A proline on one of the target's helices lies in the heart of this site, where both helices of a 64-residue minibinder meet it. The target is a bacterial transcriptional regulator, the AbiEi antitoxin of a type IV toxin-antitoxin system. All structures and outcomes here are a model's predictions, plausible but untested by experiment.

Target sequence: MSLQDSTQGYILSSPRTVFTLPSIIVDTREKDMSKLTKRLHYYKKKGVLRSLRKGLYAKWDYNEQEVACSLYTPCYLSLEYVLQRAGVIFQYDECLTCVSYLSREILVDNKNYSYRKAKSAILLNRKGIINQDNINIASPERAFLDTVYLYPHFYFDYPDILNKEKIMELLPIYENKEMEKRVIRILE

Starting binder: MSEEARDLIRQFERYAKKTDVVMELRRKTSDKGDRKLLRELAEQLEQTKKALLKMLRELARREQ

That proline is the target's P22. The binder also reaches the target's V26 and M33 nearby, and a second patch around T73, P74, Y101 and L124. Every change is to the binder, and each mutant is built on the best design so far and compared with it.

M55D: a much worse predicted binder. On the binder's second helix, M55 lies against the target's P74, Y101, S120, L123 and L124. With aspartate there, the model cannot place the binder reliably. A short, charged side chain probably cannot fill this largely hydrophobic space, and would pay to shed its water.

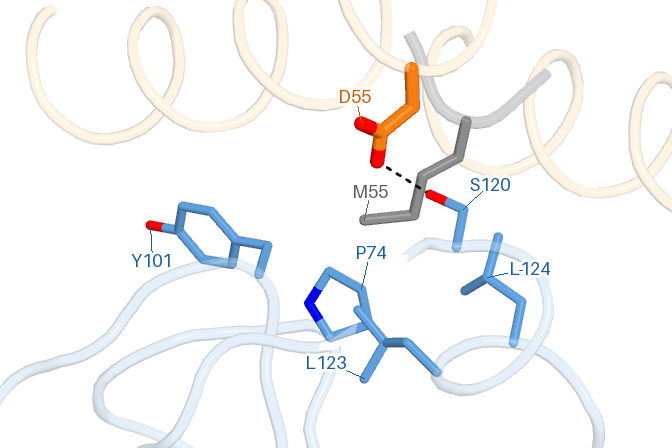
M55D beside the target's P74, Y101, S120, L123 and L124, with the old side chain gray, the new one orange and target residues blue. In every panel, a dashed line is a polar contact in that particular model; only those that persist from model to model count as bonds in the text.

L37I, L41F and L52W together are likely to be very detrimental to binding. All sit on the second helix. Where L37 rests on the target's L21 and K54, isoleucine only grazes L21 and M33. F41 keeps the target's L21 and P22 and adds K54 and G55, while W52 keeps P74 and hydrogen-bonds to the T73 backbone. The binder's K18 loses its hydrogen bond to the target's S23. New contacts do not guarantee a better fit, though no single change can be blamed.

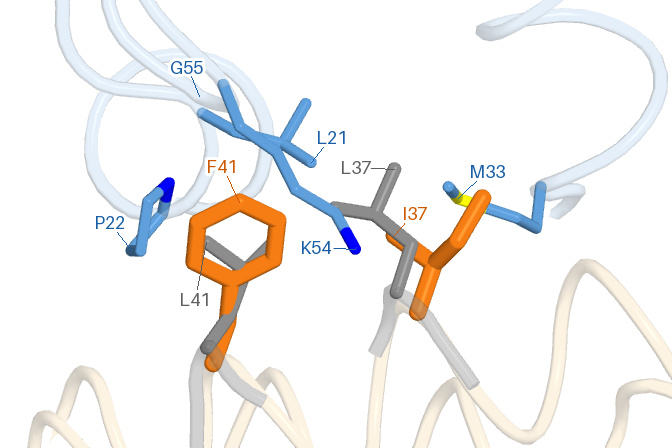
L41F and L37I with the target's L21, P22, M33, K54 and G55.

L41F alone is predicted to reduce affinity sharply. The ring touches the target's P22 but not L21, and the binder shifts. Its Q11 gains contacts with the target's L124 and R126, but its R14 comes near the like-charged R126, its L8 leaves L124, and its Y15 leaves T73. The ring seems too bulky for the original seating.

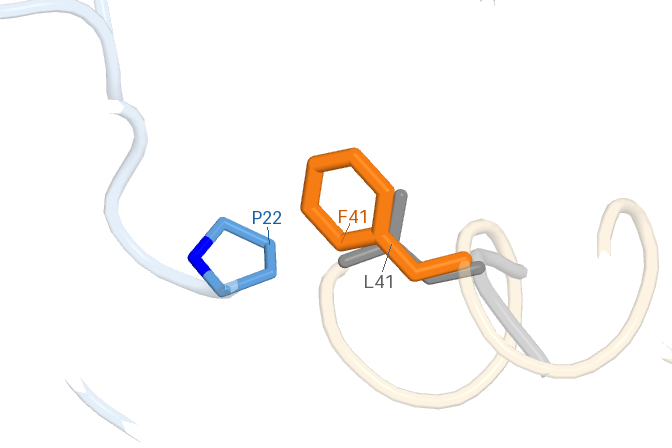
L41F and the target's P22, with the old binder laid onto the new pose.

The mutant carrying E4L, D34L and A51I is expected to fall far short of the best design so far. Beforehand, these binder residues touch the target's L124, M33 and Y101, respectively. Afterward there is no dependable pose, so contacts cannot tell us which larger or greasier side chain is at fault.

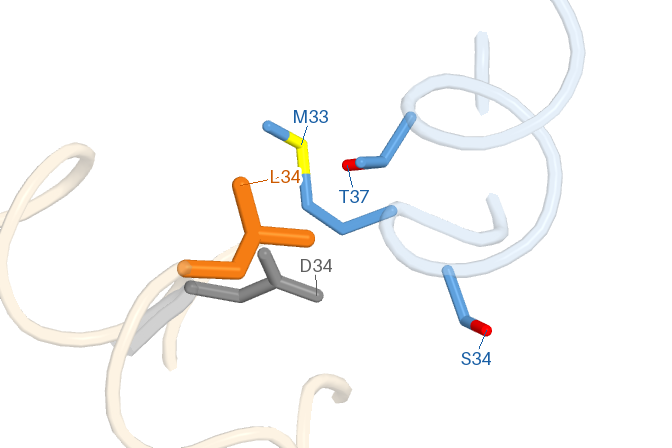
D34L near the target's M33, S34 and T37, with the mutant laid onto the earlier design's pose.

When D34L is introduced alone, predicted binding declines. At the start of the second helix, leucine keeps the aspartate's contact with the target's M33 and adds S34 and T37. Those added neighbors are polar, and a carboxylate may suit them better. Aspartate also tends to stabilize the beginning of a helix.

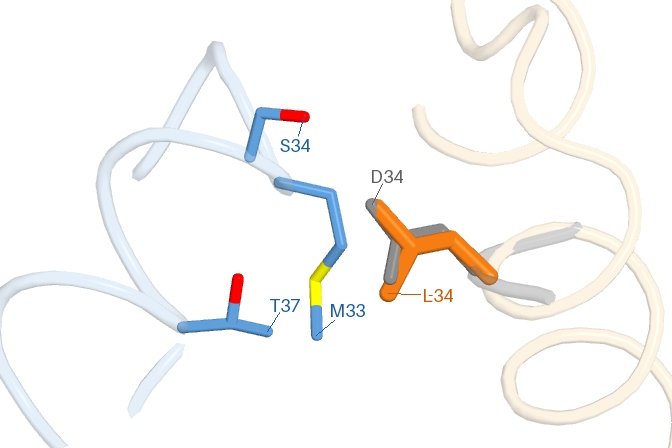
D34L with the target's M33, S34 and T37.

E40P: a worse binder in the model. The binder's E40 forms a salt bridge with the target's K54, whereas proline makes no lasting contact. Proline also lacks the backbone NH that a helix needs, so the cost may come from the lost charge pair, a strained second helix, or both.

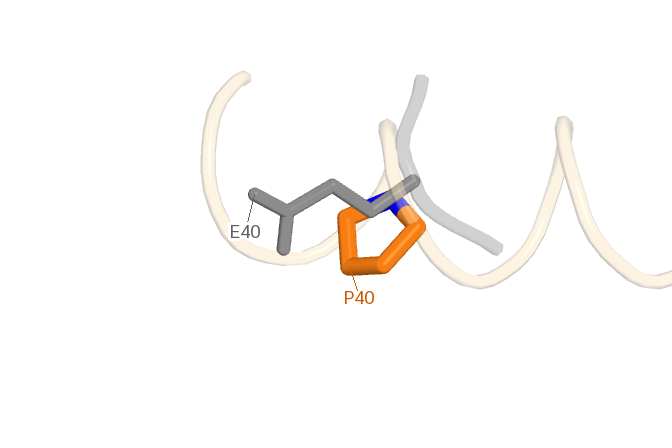
E40P, with the old binder laid onto the new pose and no target residue close enough to draw.

K18V, V21I and L38Y are likely, as a set, to harm binding severely. On the first helix, K18 hydrogen-bonds to the target's S23 and joins V21 against V26; on the second, L38 rests on the target's M33. The mutant has no trustworthy pose. Losing a polar contact while adding bulk nearby could explain this, but the effects cannot be separated.

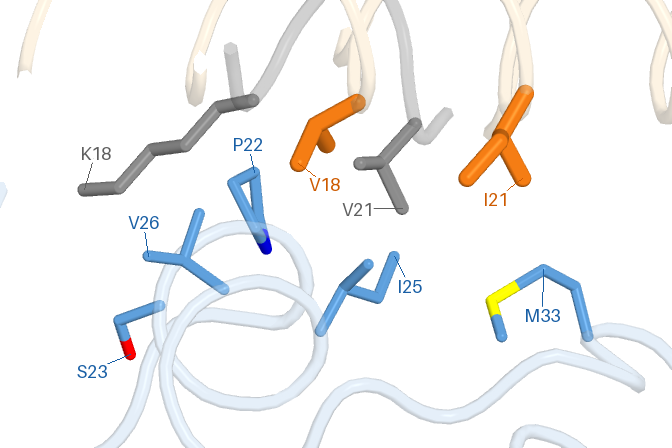
K18V and V21I with the target's P22, S23, I25, V26 and M33.

D7Y is predicted to enhance affinity. Early in the first helix, the aspartate's salt bridge with the target's R126 gives way to a ring lying against P74 and L124. Exposed salt bridges compete with water and are often worth little, so covering these nonpolar residues is plausibly the better trade. This becomes the best design so far, and Y7 is carried forward.

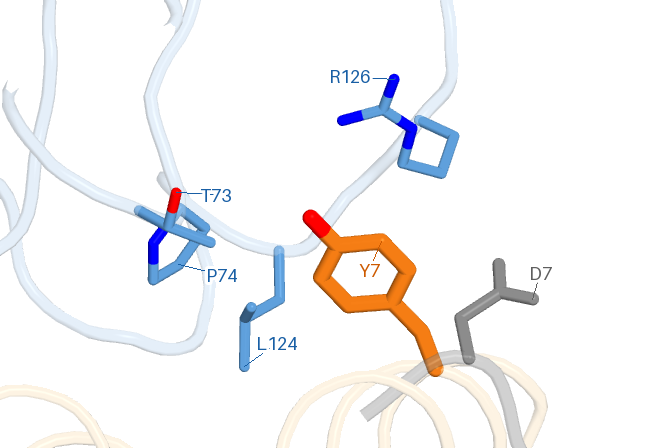
D7Y with the target's T73, P74, L124 and R126.

With D34Y, the binder is modelled to underperform the best design so far by a wide margin. In the Y7 design, D34 touches the target's M33 and hydrogen-bonds to T37. Tyrosine keeps M33 but turns to K31 and the E30 backbone. The binder's V21 and L25 pick up the target's R29, and its K28 nears the like-charged K31. Meanwhile its Y7, K18 and V22 lose the target's P74, S23 and P22, respectively. Taken with D34L, this suggests that position 34 prefers something small and polar.

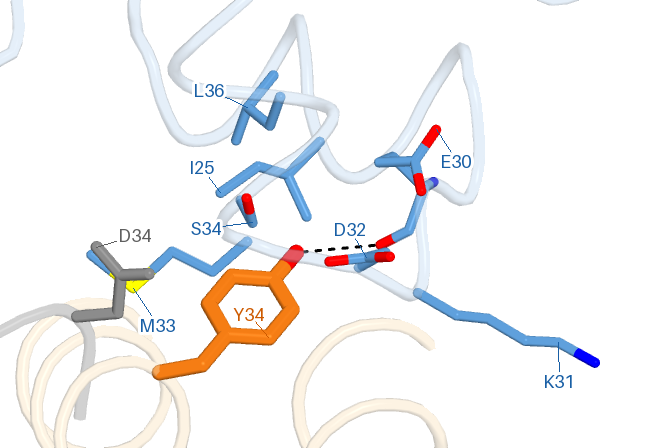
D34Y with the target's I25, E30, K31, D32, M33, S34 and L36.

When M55T is introduced, predicted binding drops steeply. In this design methionine reaches the target's P74 and Y101; threonine touches S120 and L124 instead. The binder's T48 gains the target's T73, but its E4 loses L124 and its Y7 loses both P74 and L124. Like aspartate, threonine is probably too short and polar to hold this patch together.

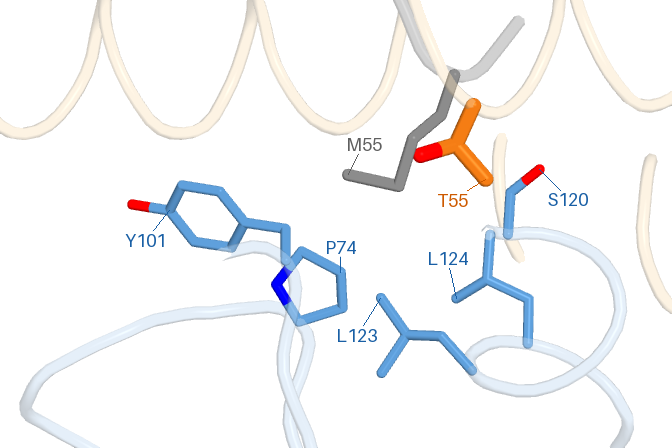
M55T with the target's P74, Y101, S120, L123 and L124.

L41Q: no clear change in predicted binding. Glutamine lies against the target's L21 and P22, just as leucine does. Set beside L41F, this suggests that size and shape matter more here than hydrophobicity. L41 stays.

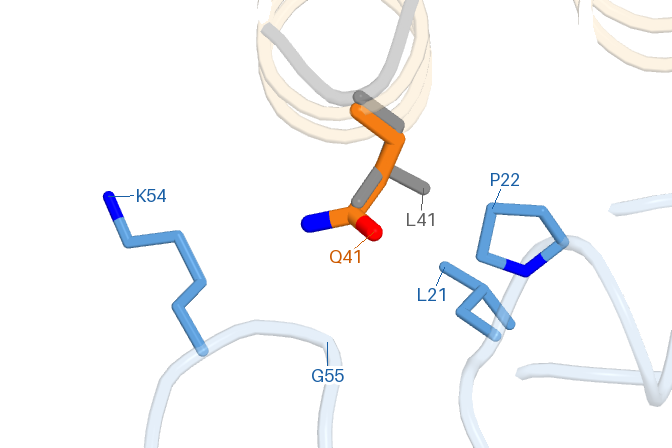
L41Q with the target's L21, P22, K54 and G55.

K18V, E40G and E58T together are likely to be strongly detrimental. V18 still touches the target's V26 but cannot hydrogen-bond to S23. G40 gives up the salt bridge to the target's K54, and T58, late in the second helix, gives up the hydrogen bond to S120. The binder's V22 also leaves the target's P22. The polar losses may add up, and glycine may loosen the helix, but their shares are unknown.

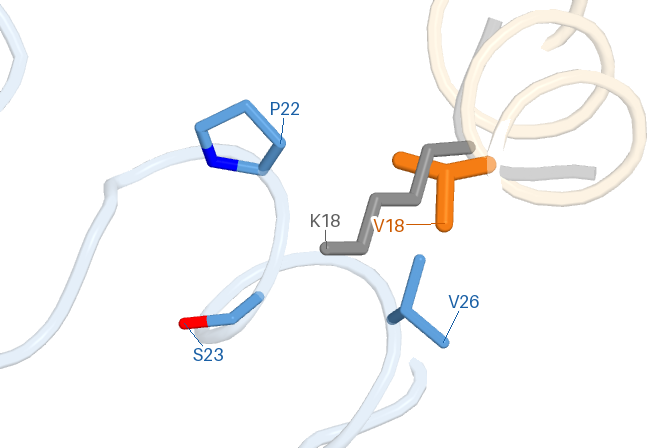
K18V with the target's P22, S23 and V26.

The K17G, V21I and L38I mutant is computed to reduce affinity greatly. Glycine removes a glancing contact with the target's V26, while I21 still meets V26 and I38 still meets M33. The contacts hardly explain the loss. Glycine within the first helix, or an awkward fit for either isoleucine, could contribute.

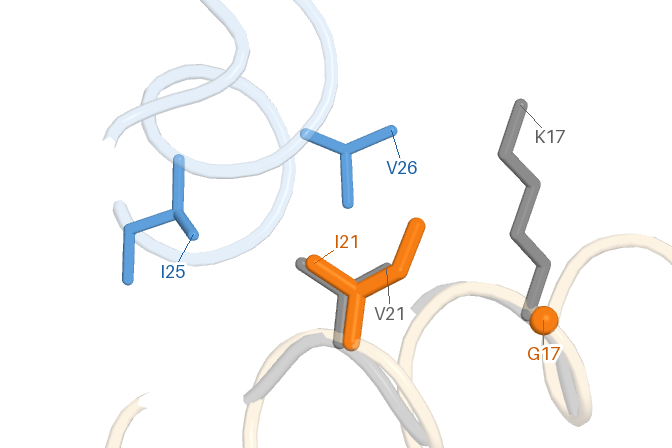
V21I and K17G with the target's I25 and V26.

The binder carrying V21M, L41Y and M55R is expected to trail the best design so far badly. M21 adds the target's R29 to V26, Y41 keeps P22 but loses L21, and R55 trades P74 and Y101 for S120 and A121. The pose moves: the binder's T48 and L52 gain the target's P74 and L124, respectively, while its E4 loses L124 and its Y7 loses both. This echoes the earlier trouble with a ring at 41 and polar residues at 55, without isolating either.

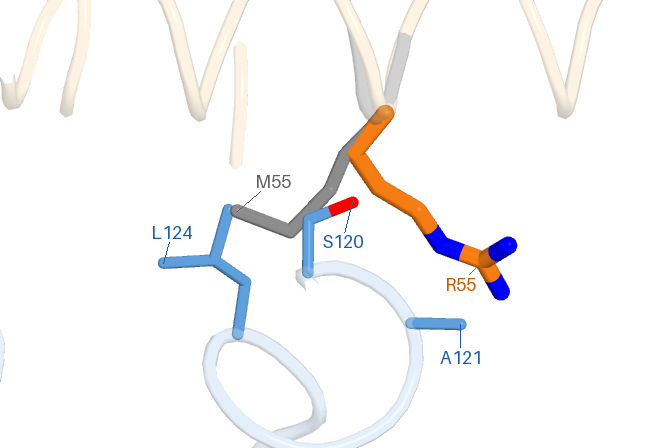
M55R with the target's S120, A121 and L124, the old binder laid onto the new pose.

When R14Q is introduced, predicted binding holds about steady. Neither side chain at this first-helix position makes a persistent contact with the target, which is probably why removing the charge matters little. R14 stays.

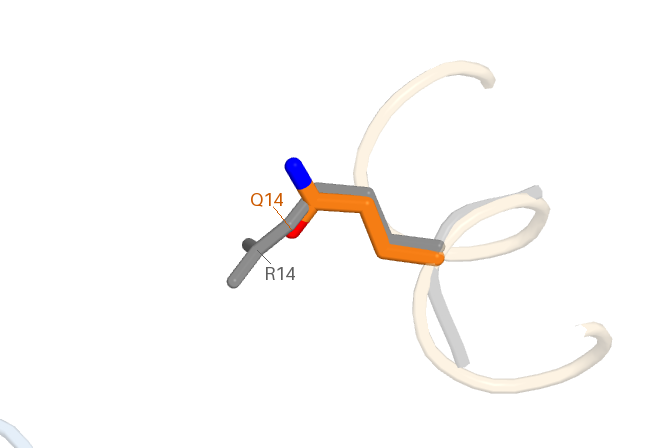
R14Q, with no target residue close enough to draw.

L45K: a far worse predicted binder. Midway along the second helix, lysine still touches the target's P22, as leucine does. The binder's M55 gains the target's S120, and its Y7 loses P74. The likely problem is a charge placed against a nonpolar ring, a cost that contact alone does not reveal.

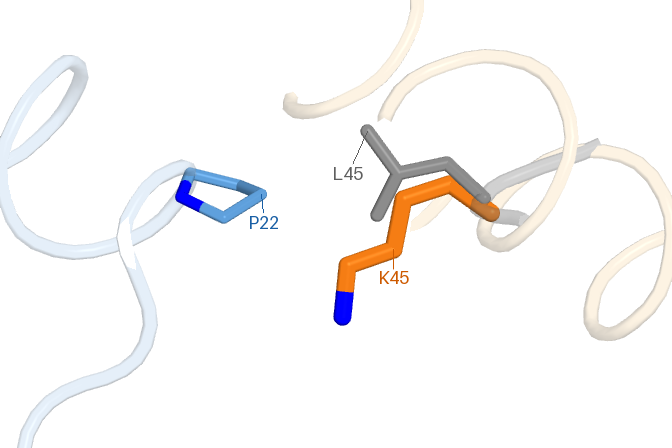
L45K with the target's P22.

L8G, Y15Q and T48D together are likely to benefit binding. On the first helix, G8 only brushes the target's L124, on which leucine rests, and Q15 still touches T73 but lacks the tyrosine's hydrogen bond. On the second, T48 scarcely reaches the target's T73 and Y101, whereas D48 nestles against Y72, T73 and Y101, hydrogen-bonding to the T73 backbone and to Y101. The binder's E4 and Y7 gain hydrogen bonds to the target's N125 and R126, respectively, though Y7 leaves P74 and K18 loses its bond to S23. D48 is a tempting explanation, but none of these changes is tested alone. All three are kept.

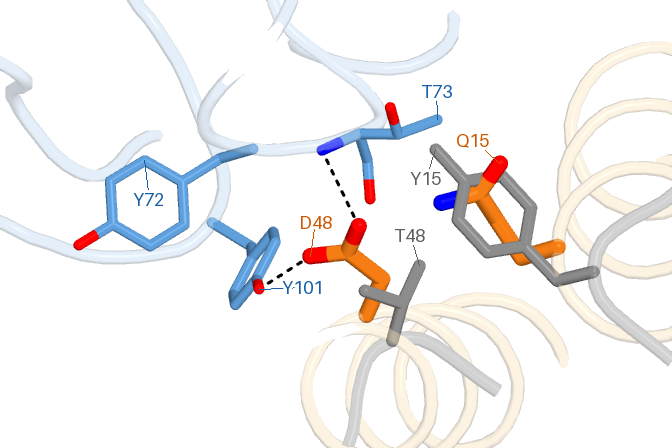
T48D and Y15Q with the target's Y72, T73 and Y101.

This last mutant is the best design overall. It carries D7Y, L8G, Y15Q and T48D, has a confidently modelled interface, and is predicted to bind far better than the starting design.

Final binder: MSEEARYGIRQFERQAKKTDVVMELRRKTSDKGDRKLLRELAEQLEQDKKALLKMLRELARREQ

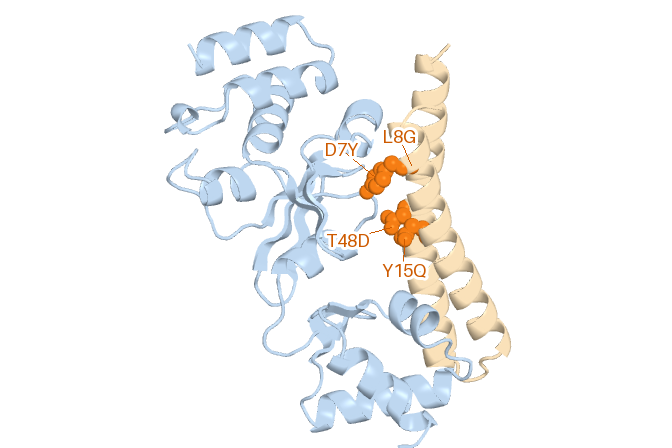
The whole final complex, with the target pale blue, the binder pale orange and side chains that differ from the start as orange spheres.

What does this target want? The predictions favor a long, nonpolar methionine at binder position 55, against the target's P74, Y101 and L124, and a tyrosine at 7, beside L124 and R126. Around the target's P22, they favor leucine at 45 and a medium-sized residue at 41, where leucine or glutamine serves. The binder's V21, V22, L25, L37 and L38 complete the packing from the target's L21 to M33, though none is tested alone.

Among polar positions, the predictions favor keeping D34 near the target's T37 and E40 opposite its K54. They also favor D48 beside the target's T73 and Y101, at least in company with G8 and Q15. Position 14 appears tolerant. They argue against short or charged side chains at 55, lysine at 45, aromatic rings at 41, bulky replacements at 34 and proline at 40.